The target is an anti-sigma factor antagonist from Paracoccaceae.

Target sequence: MEFDINASDGATIITVQAARIDAAVAIRFKDLMQEATDGLDGRIILDLTQVDFIDSSGLGAIVASMKQLQPGQKLELASLNTNVDKVFRLTRMDTVFPIHNDIRTAVSSHAG

Starting nanobody binder, numbered sequentially along the chain: EVQLVESGGGLVQAGGSLRLSCVASGITLKNSILAWYRQPPGNERDWVATILSEFTLYADSVKGRFTVSRDNAKNTLYLQMNSLEPEDTATYYCWDLTNEIWGQGTLVTVSS

Structure prediction before any mutation:
């Protein structure tokens, strides 16, 4: 699992380069998030375009990464496919994160 | 062979408490996204609570009164229900989103 990191319009976009965020990669995910967000300021948009599956450990890793953020940093999600969106919607984790349809919509929005 | 079995339901007076259990067999709950739902008589199933890793979410109607927990060693999901009200009367179902499996339900009746 690797991240691709780009800046766009005052936001940092972190693209998860893996099909799964699950128990096998949860620790790696948290480590990469800590490295990628260290020293950043403002909006951090997690691009889930490539992610097809998230289990309890994967979702827990995303929540842990949000809780580790500094004041002034904000974690938002984008580009959830149908299967991943269902996980967030049915668990009501959609109430925890701003979720955007795609990166372009995310960077043009100031949703809080 | 793969199943979730709820237990602990019954008749209780308003203000009382019950602890529901959901025991899994044929699957391991540790890496699952788990929830409790309830179905009041003549109504649709309503979401009650979600647990993932160490993170919990609750419906507004039960927040502060209900507590969801998991014992991985016993492969069991719990729902502690306190300060019960007649409106809590329902059949309670445990649900494993990850494996897409529902339990058969346990009836809770709260008398006024």
């Amino acid at each position: 699992m690797e991240f691709d990191i780009n800046a766009s319009d005052g936001a940092t976009i972190i693209t998860v380069q893996a099909a799964r965020i699950d128990a096998a990669v949860a620790i790696r995910f948290k480590d990469l998030m800590q490295e990628a967000t260290d020293g950043l300021d403002g909006r951090i948009i997690l691009d889930l375009t490539q992610v097809d599956f998230i289990d309890s450990s994967g979702l827990g890793a995303i929540v842990a990464s949000m809780k580790q953020l500094q004041p002034g940093q904000k974690l938002e999600l984008a580009s959830l496919n149908t299967n991943v969106d269902k996980v967030f919607r049915l668990t009501r984790m959609d109430t925890v994160f701003p979720i955007h349809n795609d990166i372009r919509t995310a960077v043009s929005s100031h949703a809080g | 062979e793969v199943q979730l079995v709820e237990s602990g339901g019954g008749l209780v007076q308003a203000g009382g408490s019950l602890r529901l259990s959901c025991v899994a067999s044929g699957i391991t709950l540790k890496n699952s996204i788990l929830a409790w739902y309830r179905q009041p008589p003549g109504n649709e199933r309503d979401w009650v609570a979600t647990i993932l890793s160490e993170f919990t979410l609750y419906a507004d109607s039960v927040k502060g009164r209900f507590t969801v927990s998991r014992d991985n060693a016993k492969n069991t999901l719990y729902l502690q229900m306190n300060s019960l009200e007649p409106e809590d009367t329902a059949t309670y179902y445990c649900w494993d989103l990850t494996n897409e499996i529902w339990g058969q339900g346990t009836l809770v009746t709260v008398s006024s």

The structures and binding effects described here, however plausible, are computed rather than measured.

## Trial 1: Positions 31, 52 and 53

The p.Asn31Gln/p.Leu52Phe/p.Ser53Gly variant is predicted to engage the target far more strongly than the starting design. In the binder's CDR2, Leu52 contacts target Ser56 and Leu59, whereas Phe52 also reaches Gly60, Val63 and Met93. The ring probably covers this largely nonpolar patch more fully.

A backbone hydrogen bond to target Ser56 disappears at binder position 53 and appears at position 31, and binder Ile33 loses contact with target Thr91. This trial cannot divide the credit among the three replacements, and all are carried forward.

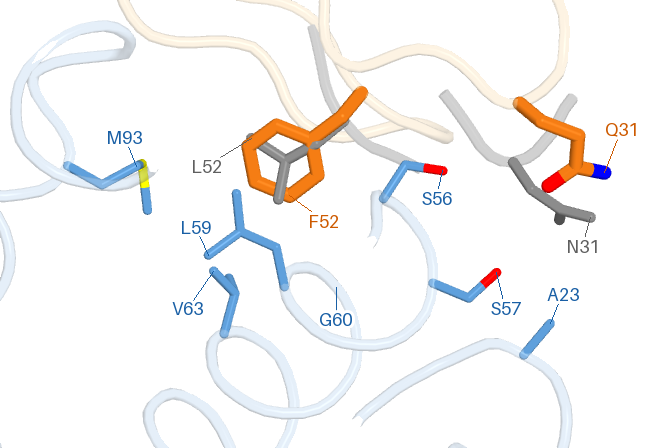
Replacements p.Leu52Phe/p.Asn31Gln near target Ser56, Leu59, Val63 and Met93, with old side chains gray, new ones orange and target residues blue. Dashes in these pictures mark polar contacts in a single prediction; a bond that most other predictions lack is treated as absent in the text.

## Trial 2: Positions 31, 33 and 95

For p.Gln31Gly/p.Ile33Lys/p.Trp95Ile, predicted affinity is far lower than for the best design so far. No reliable complex emerges, so only the old contacts can guide us. Binder Gln31 bonds to target Ser56, Ile33 lies against target Asp55, Ser56 and Leu59, and Trp95 touches target Leu90. Burying a lysine beside Leu59 could be costly, but its effect is not isolated.

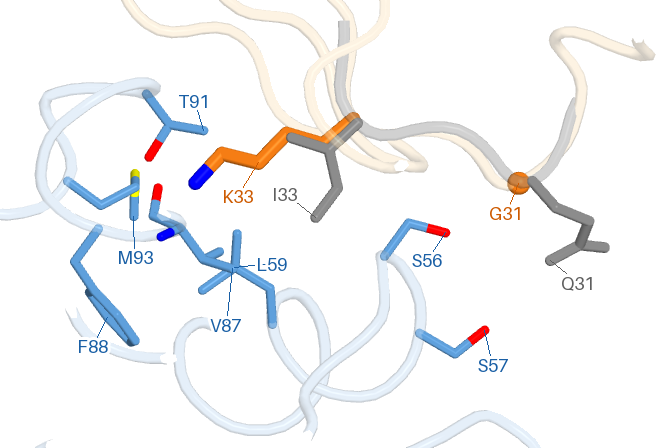
Replacements p.Ile33Lys/p.Gln31Gly, overlaid on the earlier pose, near target Ser56, Leu59 and Thr91.

## Trial 3: Position 97

The p.Leu97Val variant shows essentially unchanged predicted binding. This CDR3 residue keeps its contact with target Val87 and trades Leu90 for Thr91. The exchange appears roughly even, and the binder retains Leu97.

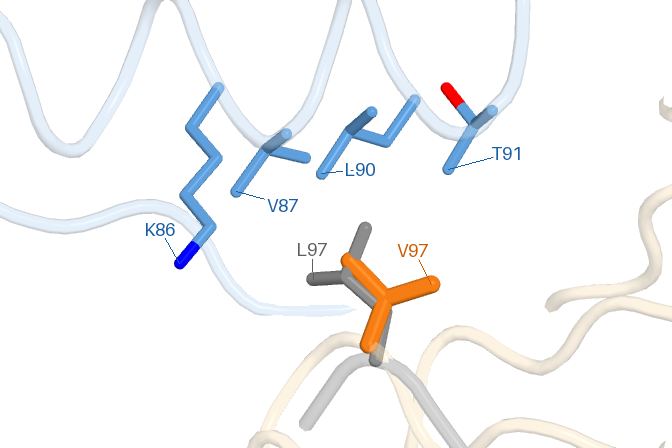
Replacement p.Leu97Val beside target Val87, Leu90 and Thr91.

## Trial 4: Positions 32, 50 and 52

With p.Ser32Leu/p.Thr50Gln/p.Phe52Ile, the modelled grip on the target is far looser, and the binder's placement becomes uncertain. Binder Ser32 makes little contact, but Thr50 hydrogen-bonds to the backbone of target Thr91, and Phe52 spans the nonpolar patch. A longer glutamine may misplace that bond, while isoleucine lacks the ring's reach.

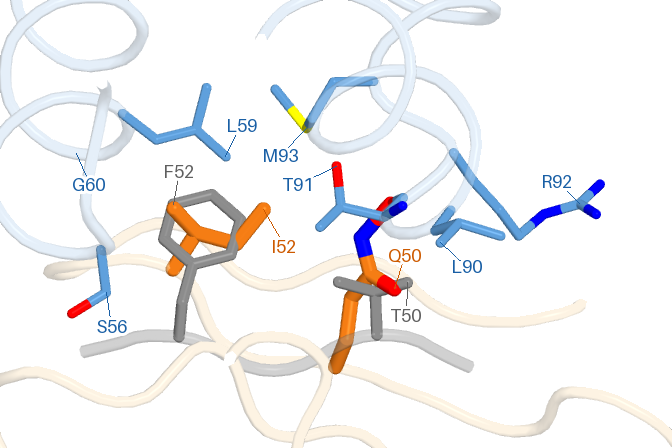
Replacements p.Phe52Ile/p.Thr50Gln near target Leu59, Thr91 and Met93.

## Trial 5: Positions 33, 52 and 97

Introducing p.Ile33Arg/p.Phe52Ile/p.Leu97Met sharply lowers predicted affinity, leaving no dependable bound structure. Binder positions 33 and 52 both ordinarily meet target Leu59, so adding a charge and removing a ring may disrupt the same patch. Methionine could also alter the packing against target Val87 and Leu90.

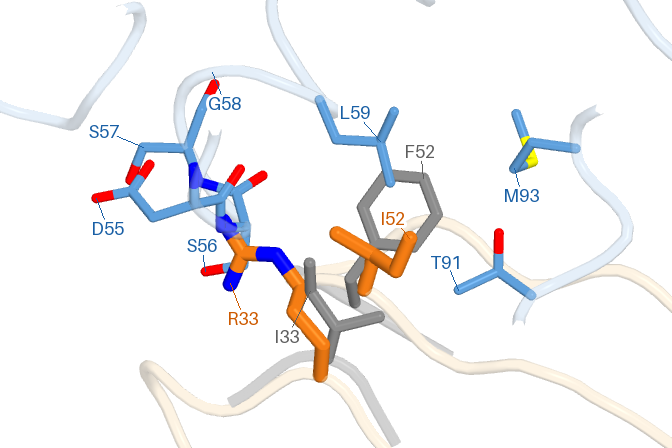
Replacements p.Phe52Ile/p.Ile33Arg, overlaid on the earlier pose, near target Asp55, Ser56 and Leu59.

## Trial 6: Positions 32, 33 and 55

The p.Ser32Arg/p.Ile33Phe/p.Phe55Asn variant is predicted to engage the target far less strongly than the best design so far. Its contacts cannot be assigned with confidence. Two CDR1 side chains grow near target Ser56, and a polar amide replaces the ring resting on target Val63 and Met93. Crowding and lost hydrophobic contact are both possible causes.

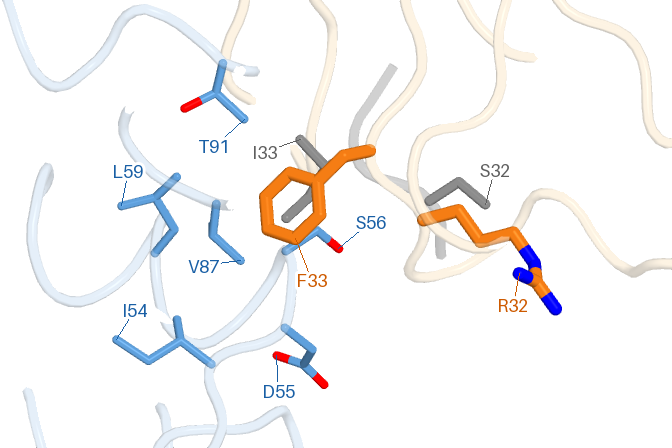
Replacements p.Ile33Phe/p.Ser32Arg near target Asp55, Ser56 and Leu59.

## Trial 7: Position 33

For p.Ile33Phe alone, computed affinity is far lower, with no convincing binding arrangement. This replacement is therefore damaging even without its partners from trial 6. The space that binder Ile33 occupies against target Asp55, Ser56 and Leu59 is probably too small for a rigid ring.

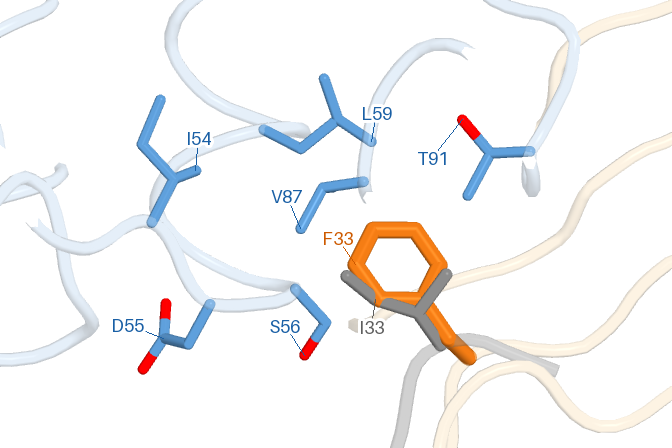
Replacement p.Ile33Phe among target Asp55, Ser56, Leu59 and Val87.

## Trial 8: Position 55

The p.Phe55Trp variant shows reduced predicted binding. Tryptophan stays on target Val63 but leaves Met93 for Ala64 and Lys67, while the backbone of binder Gly53 gains a hydrogen bond to target Ser56. The larger ring seems to fit less well where Val63 and Met93 meet, and the new contacts do not compensate.

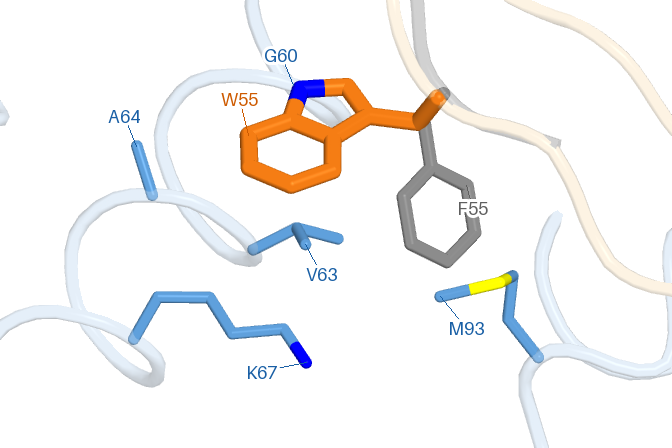
Replacement p.Phe55Trp near target Val63, Ala64, Lys67 and Met93.

## Trial 9: Positions 50, 57 and 97

With p.Thr50Asn/p.Leu57Arg/p.Leu97Thr, the predicted grip is far looser, and no trustworthy complex is obtained. Binder Leu57 ordinarily lies against target Arg92, Met93 and Val96, so arginine may both spoil nonpolar packing and repel Arg92. The other replacements could disturb the hydrogen bond to target Thr91 and the contacts with Val87 and Leu90.

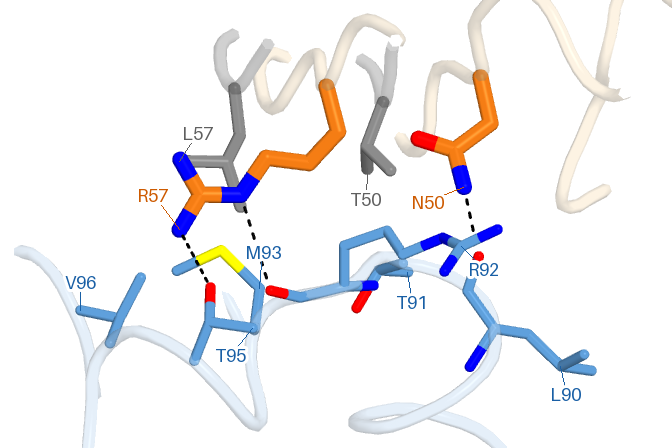
Replacements p.Leu57Arg/p.Thr50Asn near target Thr91, Arg92, Met93 and Val96.

## Trial 10: Positions 50, 55 and 57

Introducing p.Thr50Tyr/p.Phe55Tyr/p.Leu57Gln greatly lowers expected affinity, and the binding geometry is unresolved. Tyrosine may be too bulky where binder Thr50 meets target Thr91. The other two replacements bring polar groups toward target Val63, Met93 and Val96, so any of the three could contribute.

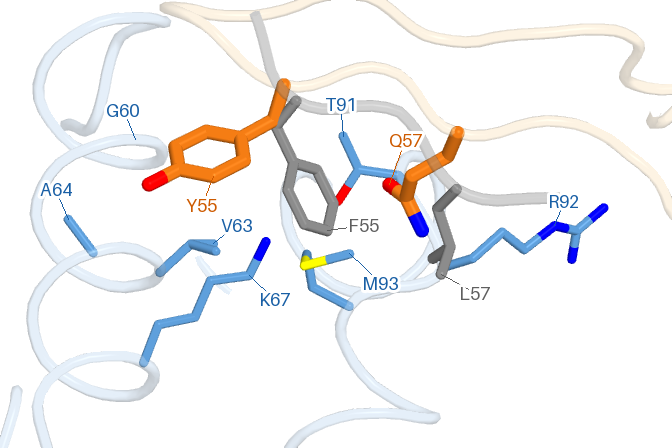
Replacements p.Phe55Tyr/p.Leu57Gln near target Val63, Arg92 and Met93.

## Trial 11: Position 32

The p.Ser32Thr variant is predicted to engage the target less strongly than the best design so far. Binder Ser32 only grazes target Ser56, and threonine makes no persistent contact. The contacts do not explain this loss.

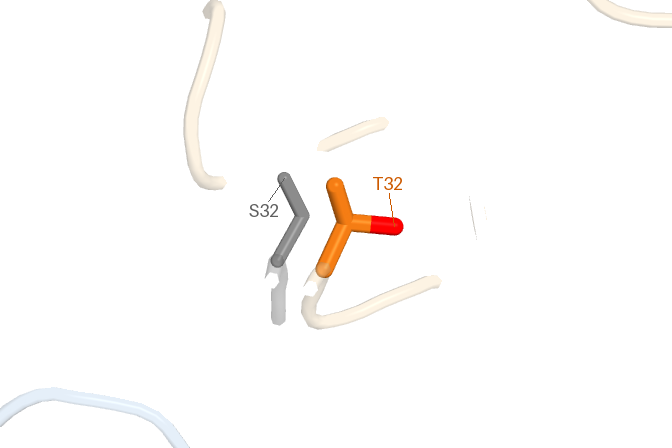
Replacement p.Ser32Thr, with no target residue close enough to be drawn.

## Trial 12: Position 55

For p.Phe55Met, predicted affinity is far lower, and the binder cannot be placed reliably. Methionine is hydrophobic, but it is flexible and lacks a flat face. In this version of the binder, the ring's shape against target Val63 and Met93 appears to matter.

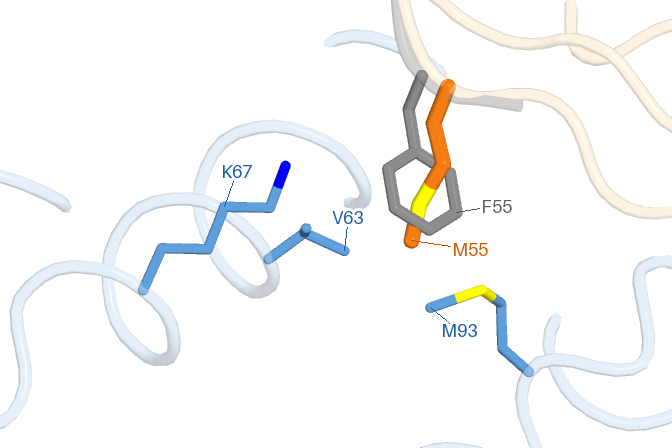
Replacement p.Phe55Met beside target Val63, Lys67 and Met93.

## Trial 13: Position 95

The p.Trp95Val variant shows improved predicted binding and becomes the best design so far. Binder Trp95 touches target Leu90, whereas valine has no lasting target contact. Nearby, binder Leu97 shifts from target Val87 to Thr91. Removing bulk may let CDR3 settle more comfortably, which would make the benefit indirect.

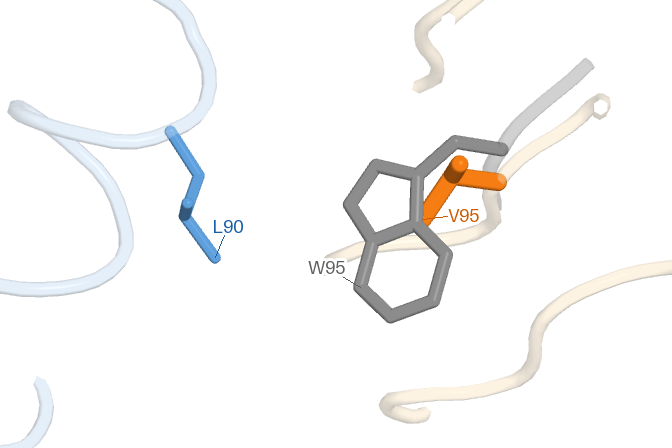
Replacement p.Trp95Val near target Leu90.

## Trial 14: Position 52

With the reversion p.Phe52Leu, the modelled grip is far looser. Leucine keeps target Ser56, Leu59 and Gly60 but no longer reaches Val63 or Met93. Binder Ile33 trades target Asp55 for Thr91, and binder Glu100 gains a salt bridge to target Lys86, without offsetting the loss. This isolates one replacement from trial 1 and supports the inference that the ring's reach is valuable.

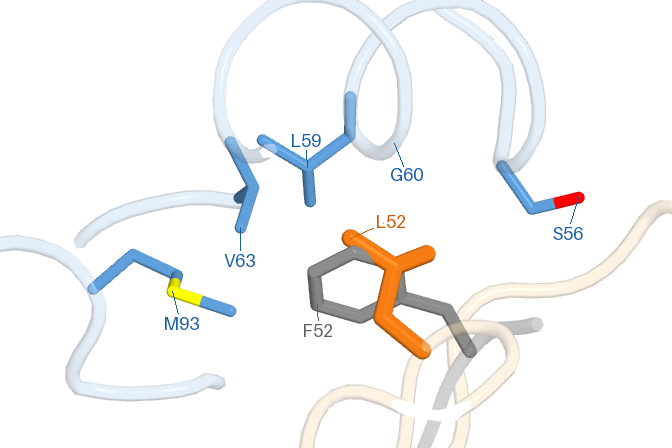
Replacement p.Phe52Leu near target Leu59, Gly60, Val63 and Met93.

## Trial 15: Positions 31, 53 and 98

Introducing p.Gln31Tyr/p.Gly53Lys/p.Thr98Ser lowers predicted affinity. Binder Tyr31 still bonds through its backbone to target Ser56, Lys53 lies against target Ser56 and Ser57, and Ser98 loses a faint contact with target Phe53.

Both CDR2 rings also change partners: Phe52 loses target Ser56, and Phe55 leaves target Met93 for Gly60 and Lys67. This rearrangement may outweigh the gains, which include the salt bridge from binder Glu100 to target Lys86.

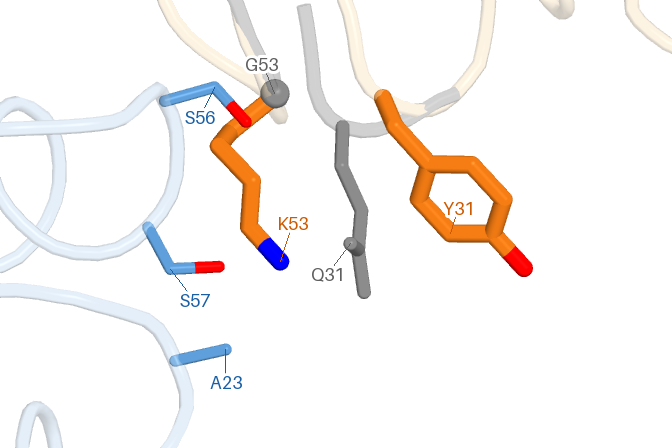
Replacements p.Gln31Tyr/p.Gly53Lys near target Ala23, Ser56 and Ser57.

## Trial 16: Position 32

The p.Ser32Asp variant is predicted to engage the target less strongly than the best design so far. Like serine, aspartate merely brushes target Ser56, and binder Glu100 gains its salt bridge to target Lys86. These contacts leave the loss unexplained, although an effect on CDR1 shape is possible.

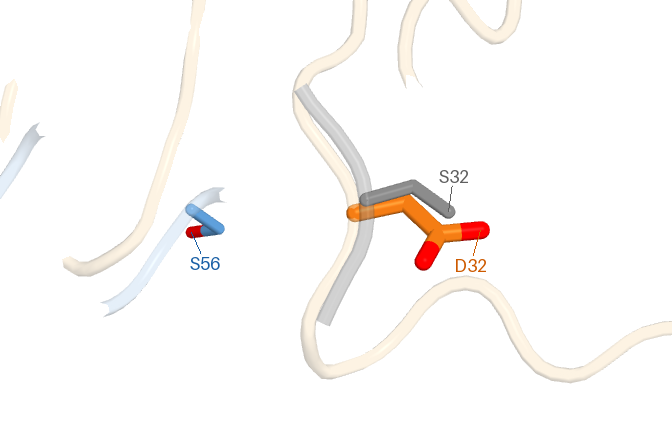
Replacement p.Ser32Asp beside target Ser56.

## Trial 17: Positions 33, 55 and 97

For p.Ile33Val/p.Phe55Met/p.Leu97Ser, computed affinity is similar to that of the best design so far, and the replacements are not kept. Binder Val33 loses target Asp55 but adds Val87 and Thr91. Met55 retains only target Val63, Ser97 retains only target Leu90, and binder Leu57 leaves target Arg92.

Meanwhile, the backbone of binder Lys30 bonds to target Ser56, and binder Glu100 meets target Lys86 and Leu90. These gains may balance the losses. Compare trial 12: the cost of Met55 appears to depend on the surrounding residues.

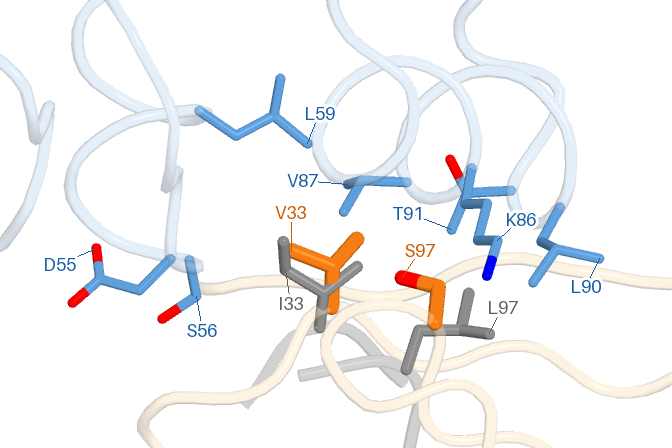
Replacements p.Ile33Val/p.Leu97Ser near target Leu59, Val87, Leu90 and Thr91.

## Trial 18: Positions 31, 32 and 53

The p.Gln31Asn/p.Ser32Asn/p.Gly53Ser variant shows about the same predicted binding and is not carried forward. Binder Asn31 preserves the backbone-to-backbone bond with target Ser56, Asn32 hardly meets that residue, and Ser53 adds a backbone bond to it. Binder Phe55 moves from target Met93 to Gly60, Ala64 and Lys67, so its Met93 contact seems dispensable here. Restoring the starting residues at 31 and 53 costs little in this combination, consistent with Phe52 providing much of the gain in trial 1.

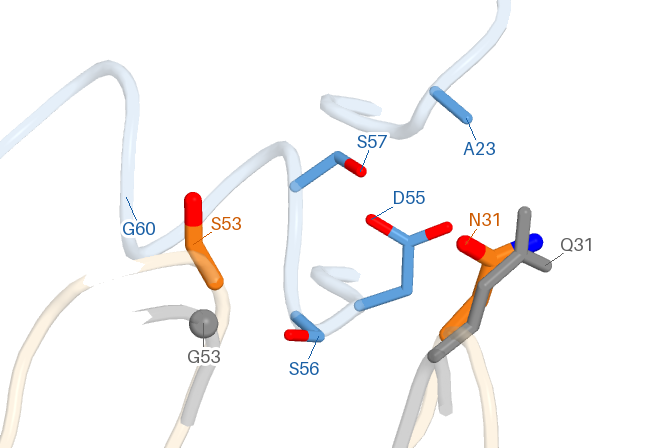
Replacements p.Gln31Asn/p.Gly53Ser near target Asp55, Ser56 and Ser57.

## Trial 19: Position 97

With p.Leu97Val, the predicted grip is tighter, and the replacement is kept. Valine holds target Leu90 and Thr91 and adds Val87. Binder Glu100 settles against target Lys86 and Leu90, forming a salt bridge with the lysine, while binder Leu57 loses target Arg92.

The same replacement is neutral in trial 3, where the only difference is Trp95 in place of Val95. Smaller side chains at both positions may let CDR3 fit this target helix more closely.

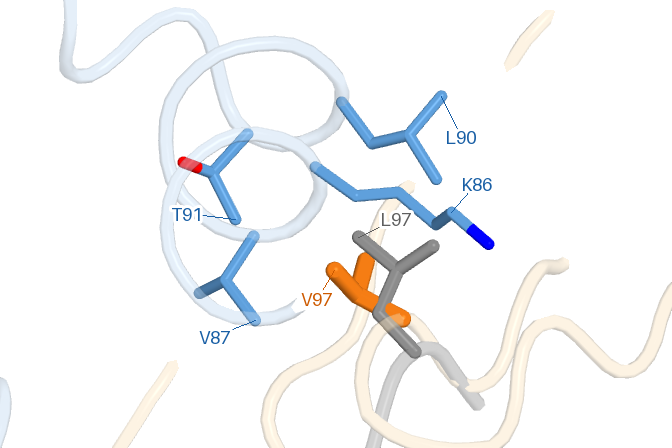
Replacement p.Leu97Val near target Lys86, Val87, Leu90 and Thr91.

## What the predictions favor

The best design overall carries p.Asn31Gln/p.Leu52Phe/p.Ser53Gly/p.Trp95Val/p.Leu97Val. It is predicted to bind far better than the starting design, and its interface is modelled with confidence.

Final sequence: EVQLVESGGGLVQAGGSLRLSCVASGITLKQSILAWYRQPPGNERDWVATIFGEFTLYADSVKGRFTVSRDNAKNTLYLQMNSLEPEDTATYYCVDVTNEIWGQGTLVTVSS

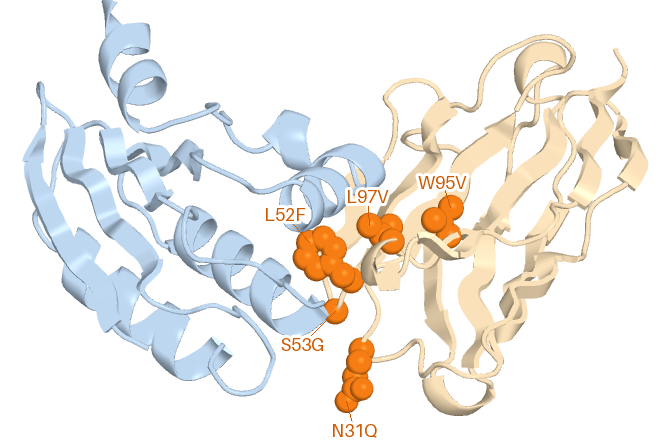
The whole final complex, with the target pale blue, the binder pale orange and side chains that differ from the start as orange spheres.

The predictions favor well-sized hydrophobic side chains against the target's helical surface. The clearest preference is phenylalanine at binder position 52, spanning target Leu59, Gly60, Val63 and Met93. Position 33 suits a compact aliphatic residue such as isoleucine, and phenylalanine is the safest choice at 55. In CDR3, valine is favored at both 95 and 97, with the latter against target Val87, Leu90 and Thr91.

Around this core, binder Thr50 and Tyr37 hydrogen-bond to the backbone of target Thr91 and Leu90, respectively. Binder Trp47, Leu57 and Thr98 rest on target Arg92, Val96 and Phe53, in that order, although none of these five binder positions is tested alone. The salt bridge from binder Glu100 to target Lys86 also occurs in variants predicted to be weaker, so it does not by itself signal improvement.

The predictions argue against shrinking binder Phe52, placing phenylalanine at 33 or tryptophan at 55, and replacing Ser32 with threonine or aspartate. Less certainly, because the evidence comes from combined replacements, they also disfavor positive charges at 33, larger residues at 50, and polar or charged residues at 57.